A tyrosine sits on one strand of this target, a DUF4252 domain-containing protein from Bacteroidales, with leucines and an isoleucine for neighbors. A 63-residue minibinder lays its helix over that greasy patch and pairs its third strand with the edge of the target's sheet. All structures and binding outcomes here are computed predictions, not measurements.

Target: MKYKVLILYCLLQIISMSALAQDHLNIKSIFDKYGKQEGSVLVQLSSDILSQGSNITFYKSLIMNNDVAKERDVLNLLKLDIDKNVIVSEVKKNGKVESGTYYVGKDKSGKTGEYILYKNKPDKITIVYLKGNFPPARLDSELKKLKDLFIYVNDKRLKIQ

Starting binder: MKLKFKLIQGPDYVELSLVDEDGKTVYPSVKLYDSKPKYTEEEMKEVFKKSYDKALSIFLGEE

Structure prediction before any mutation:
């Protein structure tokens, strides 16, 4: 009897702590939920490598298979992050976002801008989250710098293209 | 710092990451989910390159 009450209390505390957990961006749940599905590809680059070639300090991308239900869920979650934020560019088709690039404010430090990039194709959804110390107008030039990023591994030069 | 690739073969994914001397993931890292993943280090480098290049091409207006 007493052990069952204690276990239930601990479970309620765990649930309460989880309910109090804050997430700055809802796209984290997209990466968590859909990033583990078959055919999904996740790429992450850190500031240690990125800062050598760009003012982008964090890069994470997900390319995943598309379907109607997934597209709807992603767009609903994305809307929560981009609402009342700066649209860098956006293309809509029939009232639905086909692609978009959004500045979604500063991170917790107050110094680093956060960006969400979204593209919907019939077969694939592509989402990019990135952080960097630059104004939104410079995003395109910073992305171009990432194309020329070099990474050295085991005395071999590896260019990310 | 000396970096090396580490290939991790899971039950439903393959991950290629760059690790430091302590085995800590530094970056870059690429993870592919597959129900029967059998990929070499070179194949995962290609997955990395293709997916990274595709994402950048999309948002640079090259697609």
């Amino acid at each position: 009897m007493k052990y069952k009450v204690l276990i239930l209390y601990c479970l309620l505390q765990i649930i309460s702590m989880s309910a109090l957990a804050q997430d700055h961006l809802n796209i984290k749940s997209i990466f968590d939920k859909y990033g583990k599905q078959e055919g999904s590809v996740l790429v992450q680059l850190s500031s240690d490598i990125l800062s050598q070639g760009s003012n982008i300090t964090f890069y994470k991308s997900l390319i995943m298979n598309n379907d109607v239900a997934k597209e709807r869920d992603v767009l609903n979650l994305l809307k929560l992050d981009i609402d009342k934020n700066v649209i860098v560019s956006e293309v809509k088709k029939n009232g639905k976002v086909e692609s978009g690039t959004y500045y979604v404010g500063k991170d917790k430090s107050g110094k680093t801008g956060e960006y969400i990039l979204y593209k919907n194709k019939p077969d694939k959804i592509t989402i990019v989250y990135l952080k960097g110390n630059f104004p939104p107008a410079r995003l395109d030039s910073e992305l171009k710098k990432l194309k020329d990023l070099f990474i050295y591994v085991n005395d071999k030069r590896l260019k990310i293209q | 710092m000396k970096l090396k690739f580490k290939l991790i073969q899971g039950p439903d994914y393959v991950e290629l990451s760059l690790v430091d001397e302590d085995g800590k993931t530094v970056y870059p890292s690429v993870k592919l989910y597959d129900s029967k993943p059998k990929y070499t280090e070179e194949e995962m480098k290609e997955v990395f390159k293709k997916s990274y290049d595709k994402a950048l091409s999309i948002f640079l207006g090259e697609e």

Changes are always to the binder, and each variant is compared with the working design, the best one so far.

## Variant 1: S51A/Y52F

S51A/Y52F probably impairs binding severely. In the binder's helix, Ser51 only grazes the target, while Tyr52 rests on the target's Leu45, Tyr59 and Ile160 and hydrogen-bonds to its Leu146 backbone. Both hydroxyls go, and no reliable pose emerges to show which matters.

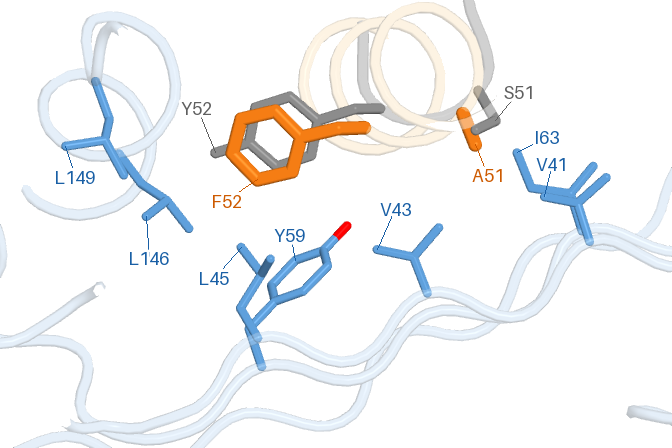
Y52F and S51A near the target's Val43, Tyr59 and Leu146, with old side chains gray, new ones orange and target residues blue. In every panel, a dashed line is a polar contact in that particular model; the discussion ignores those that don't recur across predictions.

## Variant 2: L18W/Y52I

If you make L18W/Y52I, predicted binding drops sharply. The binder's Leu18, on its second strand, touches the target's Val153. Tryptophan may crowd that spot, and isoleucine lacks Tyr52's ring and reach, but the complex is too uncertain to tell.

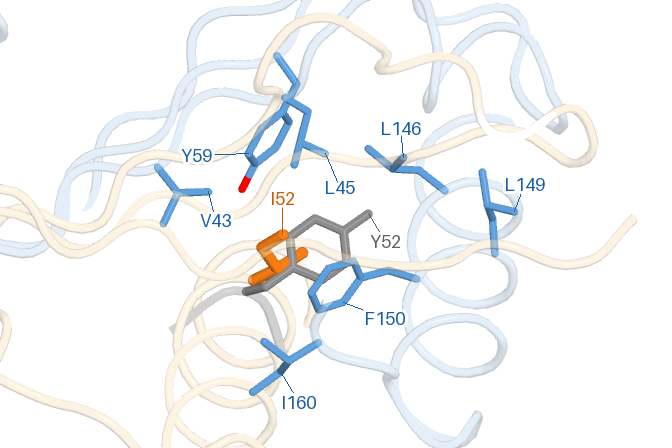
Y52I among the target's Leu45, Tyr59 and Leu146.

## Variant 3: S51G/I58H

The S51G/I58H change seems to hurt predicted binding badly, leaving no dependable pose. Glycine tends to loosen a helix, and histidine puts a polar ring where the binder's Ile58 lies against the target's Lys119 and Thr126.

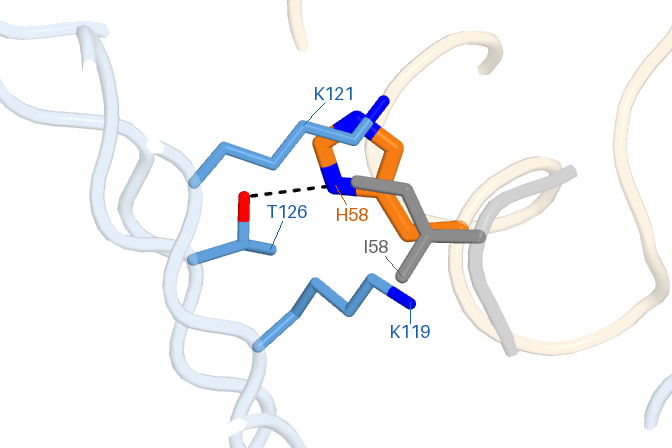
I58H beside the target's Lys119, Lys121 and Thr126.

## Variant 4: L3M/D53N

For L3M/D53N, predicted binding points upward. The binder's Leu3, in its opening loop, hardly reaches the target, but methionine settles on the target's Val153 and makes a backbone hydrogen bond to Asn154. In the helix, Asn53 trades aspartate's contact with the target's Gln161 for a hydrogen bond to the Ile160 backbone, perhaps because an amide can donate one. Both changes join the working design.

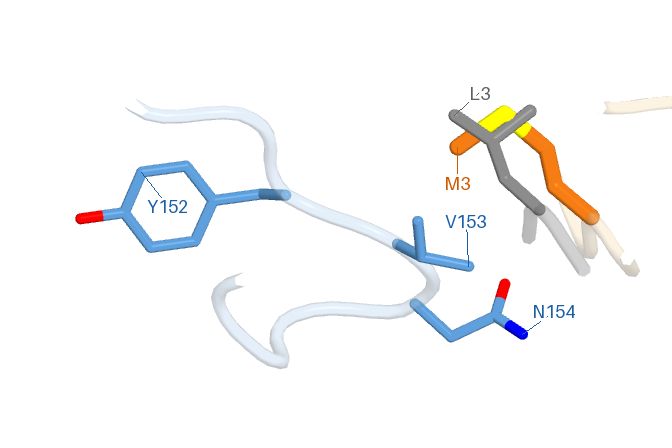
L3M alongside the target's Tyr152, Val153 and Asn154.

## Variant 5: K45M/F48W

Introducing K45M/F48W greatly lowers predicted affinity. In the binder's helix, Met45 gains contact with the target's Leu158, while Trp48 keeps Val43, Leu45 and Ile160 but loses Ile151. The binder's Met3 and Leu18 also leave the target's Val153, so the larger ring may be shifting the fit.

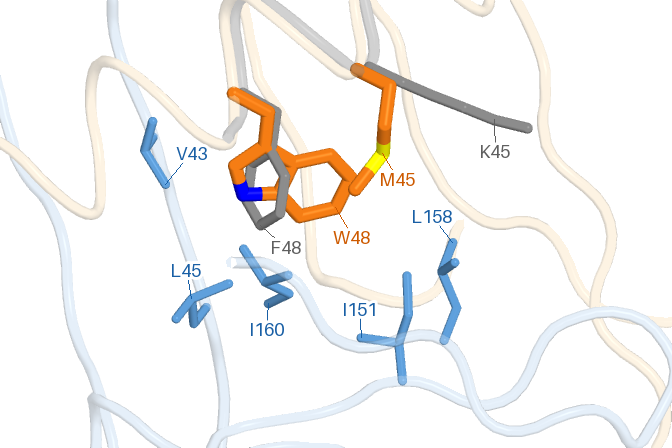
F48W and K45M against the target's Val43, Leu45, Ile151, Leu158 and Ile160.

## Variant 6: L32N/F59D

L32N/F59D comes out far worse for predicted binding, with no convincing placement. The binder's Leu32, on the pairing strand, only skims the target. Its Phe59, however, lies on the target's Leu117, Tyr118, Lys119, Thr126 and Val128, a largely nonpolar bed where burying aspartate would be costly.

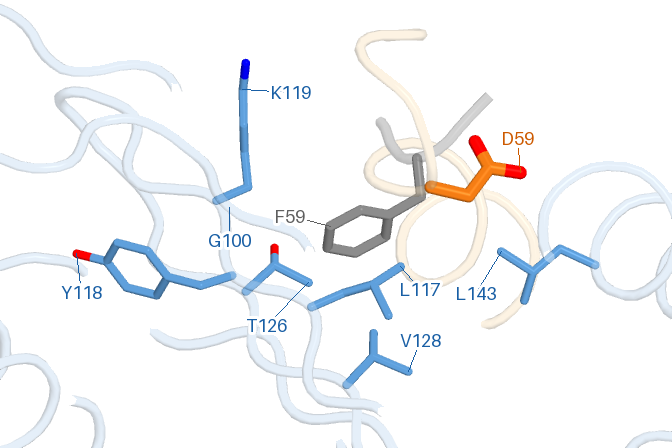
F59D facing the target's Leu117, Lys119, Thr126 and Val128.

## Variant 7: Y52W/L60M

Y52W/L60M probably weakens binding a great deal. Tryptophan enlarges the binder's ring beside the target's Tyr59, and floppier methionine replaces Leu60, which leans on the target's Leu143, Lys144 and Lys147. Without a trustworthy pose, the cause stays open.

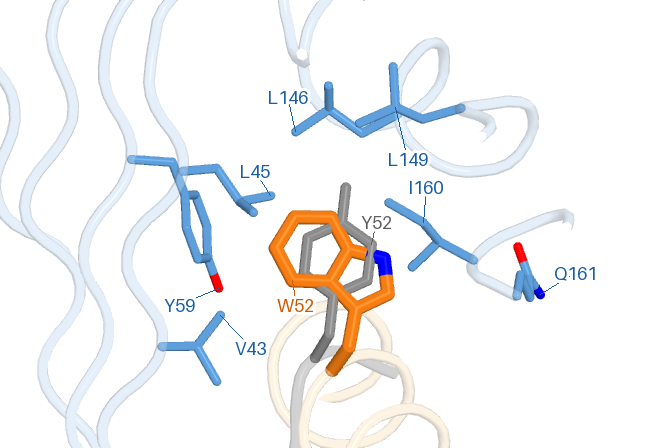
Y52W near the target's Leu45, Tyr59 and Ile160.

## Variant 8: Y27W/F59M

Make Y27W/F59M, and modelled binding falls steeply. On the pairing strand, the binder's Tyr27 hydrogen-bonds to the target's Gln44 and touches Leu45 and Ser46, whereas tryptophan just brushes Gln44. Met59 reaches the target's Tyr59 and Leu143 but gives up Tyr118, Lys119 and Thr126. Greasiness alone may not replace a flat ring.

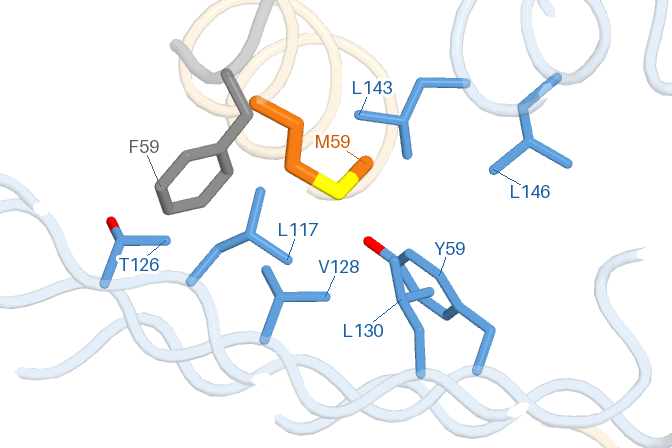
F59M among the target's Tyr59, Leu117, Val128 and Leu143.

## Variant 9: F48Y/N53I

The F48Y/N53I change seems very damaging to predicted binding, and the pose becomes uncertain. It adds a hydroxyl where the binder's Phe48 meets only hydrocarbon side chains, and removes the amide that bonds to the target's Ile160 backbone. Either could be responsible.

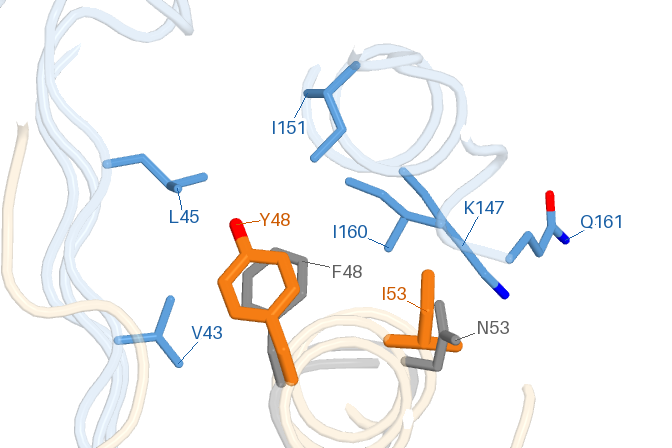
F48Y and N53I near the target's Leu45, Ile151 and Ile160.

## Variant 10: K2T/Y33Q

With K2T/Y33Q, predicted binding heads far downward, and no clear docking remains. The binder's Lys2 scarcely meets the target. Its Tyr33 pairs backbones with the target's Gly39 and Ser40 and covers Gly35 and Lys36. Glutamine could keep the pairing, but offers no ring to cover that surface.

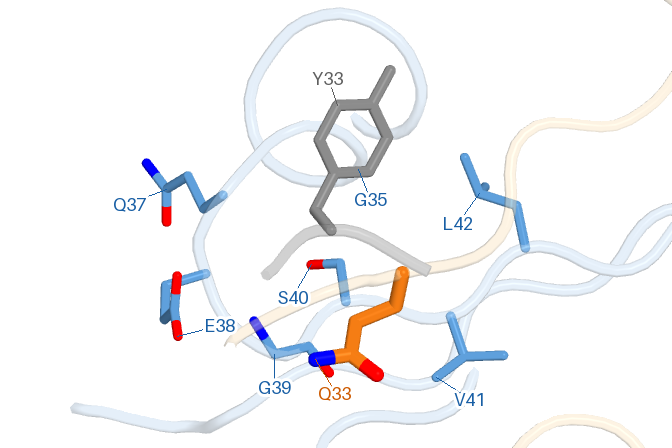
Y33Q, laid onto the earlier design's pose, beside the target's Gly35, Gly39 and Ser40.

## Variant 11: F48Y/Y52K

Introducing F48Y/Y52K cuts predicted affinity drastically. No credible complex forms, but the chemistry suggests a reason: a hydroxyl and a positive charge both enter the oily patch around the target's Leu45 and Ile160.

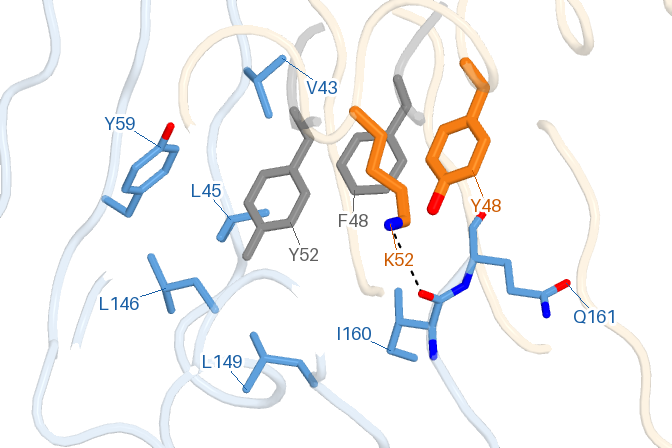
Y52K and F48Y around the target's Leu45, Tyr59 and Ile160.

## Variant 12: M3I/N53Y

In the prediction, M3I/N53Y hurts binding heavily and leaves the placement unresolved. Branched isoleucine may sit less well on the target's Val153 than methionine does, and tyrosine is probably too long to copy Asn53's bond to the target's backbone.

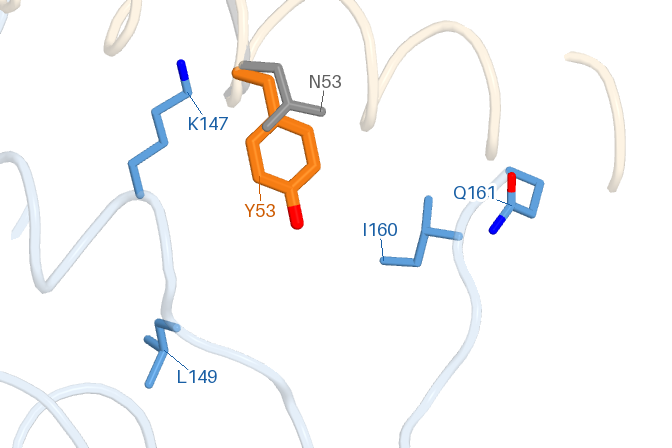
N53Y beside the target's Lys147, Ile160 and Gln161.

## Variant 13: M3N/V47M

M3N/V47M probably costs a lot of binding. The binder's polar Asn3 loses the target's Val153 and Asn154, and in the helix, Met47 only grazes the target's Val41, where valine made firm contact. The binder's Phe5 and Leu16 find new contacts, apparently too little to compensate.

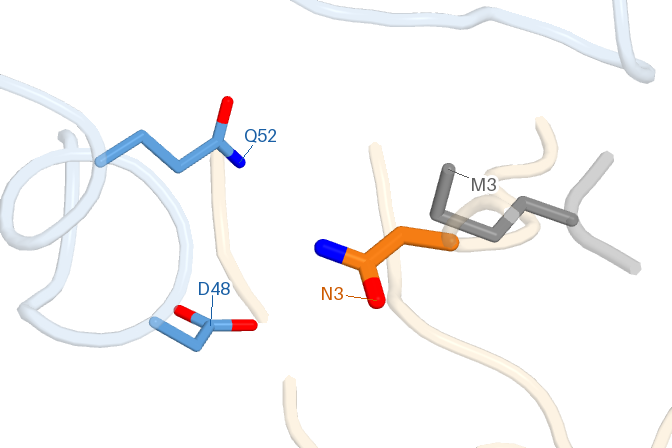
M3N near the target's Asp48 and Gln52, with the old binder laid onto the new pose.

## Variant 14: L60Y/E63Y

If you make L60Y/E63Y, expected binding plunges, with no settled pose. One tyrosine may be too bulky against the target's Leu143 and Lys144. The other removes the charge that lets the binder's last residue form a salt bridge with the target's Lys121.

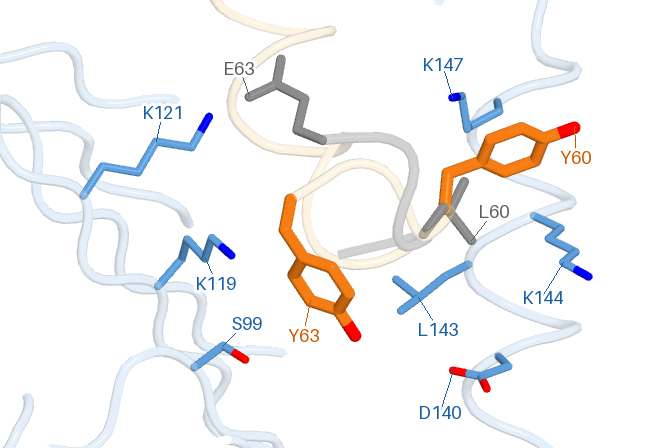
L60Y and E63Y near the target's Lys121, Leu143, Lys144 and Lys147.

## Variant 15: P28A/E63D

The P28A/E63D change seems to help predicted binding. Alanine gives up most of proline's contact with the target's Leu45, Ile49 and Ile151, but the binder's neighboring Tyr27 gains backbone hydrogen bonds with the target's Ser46. Removing proline may free the strand to pair further. The binder's Asp63 keeps the salt bridge to the target's Lys121, and both changes carry forward.

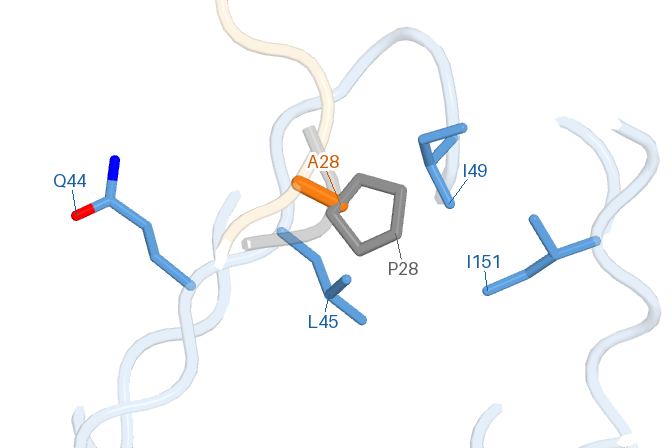
P28A beside the target's Gln44, Leu45, Ile49 and Ile151.

## Variant 16: Y13F/E62L

For Y13F/E62L, the predicted direction is upward. Neither ring at position 13, on the binder's second strand, steadily touches the target. In the binder's tail, Leu62 gives up a salt bridge with the target's Lys147, which now hydrogen-bonds to the binder's Asn53. These contacts don't clearly explain the gain. Both changes are kept.

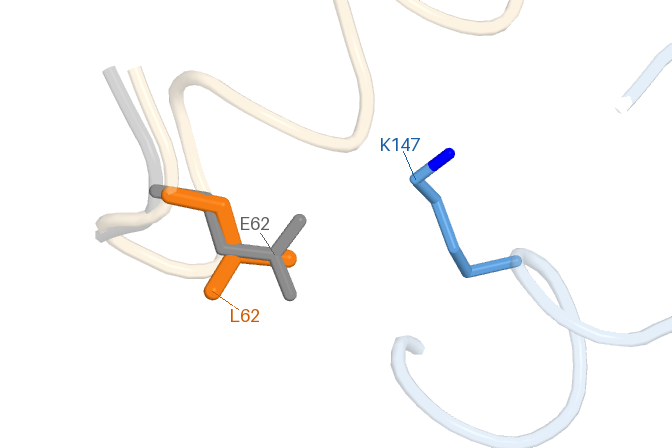
E62L next to the target's Lys147.

## Variant 17: M3K/Y52F

Introducing M3K/Y52F leaves predicted affinity about the same. The binder's Lys3 keeps the backbone bond to the target's Asn154 but loses Ile49 and Val153. Phe52 swaps the hydrogen bond for nonpolar contact with the target's Leu146 and Leu149. The hydroxyl looks dispensable here, which casts suspicion on S51A in the first variant, though the backgrounds differ. The working design stands.

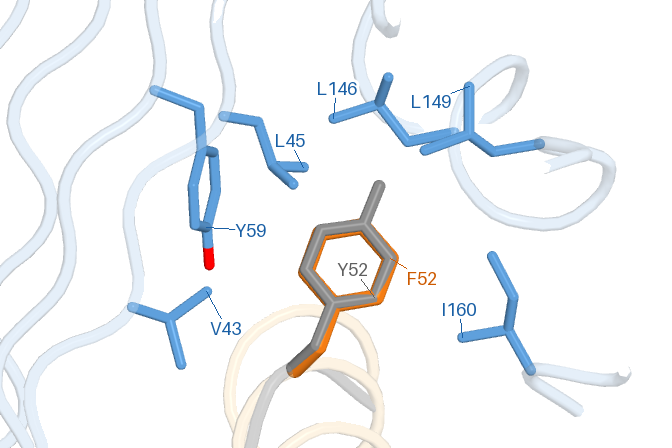
Y52F among the target's Leu45, Tyr59, Leu146 and Leu149.

## Variant 18: K49I/Y52W

K49I/Y52W is computed to hurt binding. In the binder's helix, Ile49 extends lysine's contact with the target's Ile160 to Lys159 and Gln161. But Trp52 lacks tyrosine's hydrogen bond, and both it and the binder's Phe48 lose the target's Ile160. The double ring may be too large.

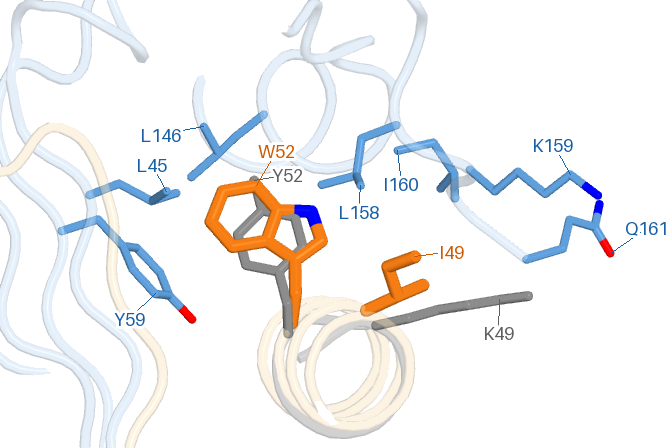
Y52W and K49I near the target's Tyr59, Lys159, Ile160 and Gln161.

## Variant 19: K31R/K49E

K31R/K49E probably makes little difference to binding. The binder's Arg31 still pairs with the target's Leu42, a backbone interaction that needs no particular side chain. Glu49 loosens the hold on the target's Ile160, at no evident net cost. Neither change is kept.

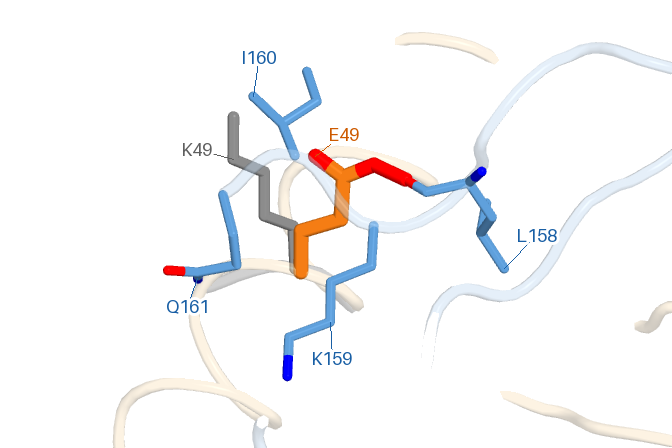
K49E beside the target's Leu158, Lys159 and Ile160.

## The resulting design

The best design overall is variant 16, carrying L3M/Y13F/P28A/D53N/E62L/E63D. It has a confidently modelled interface and far better predicted binding than the start.

Final binder: MKMKFKLIQGPDFVELSLVDEDGKTVYASVKLYDSKPKYTEEEMKEVFKKSYNKALSIFLGLD

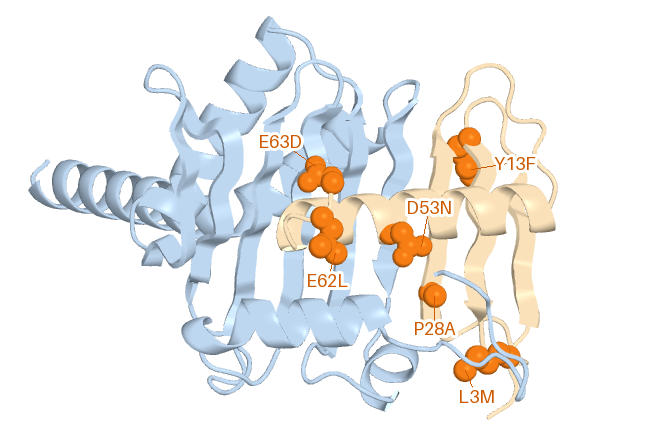
The whole final complex, with the target pale blue, the binder pale orange and side chains that differ from the start as orange spheres.

## What this target wants

Every change came paired with another, so preferences at single positions are inferences. The predictions favor a binder strand, positions 27 to 33, that pairs with the target from Gly39 to Ser46, with tyrosines at its ends and alanine rather than proline at 28.

On the binder's helix, they favor phenylalanine at 48 and tyrosine, or perhaps phenylalanine, at 52, over the target's Leu45 and Ile160. Phenylalanine at 59 covers the target's Leu117 and Val128, supported by aliphatic side chains at 47, 58 and 60, while serine is the safest choice at 51. Around the rim, they favor methionine at 3 against the target's Val153, asparagine at 53 for its Ile160 backbone, and an acid at 63 for its Lys121.

Variants with tryptophan at 18, 27, 48 or 52, a hydroxyl at 48, or a charge at 52 or 59 all fare worse in prediction. Positions 31 and 49 look more forgiving.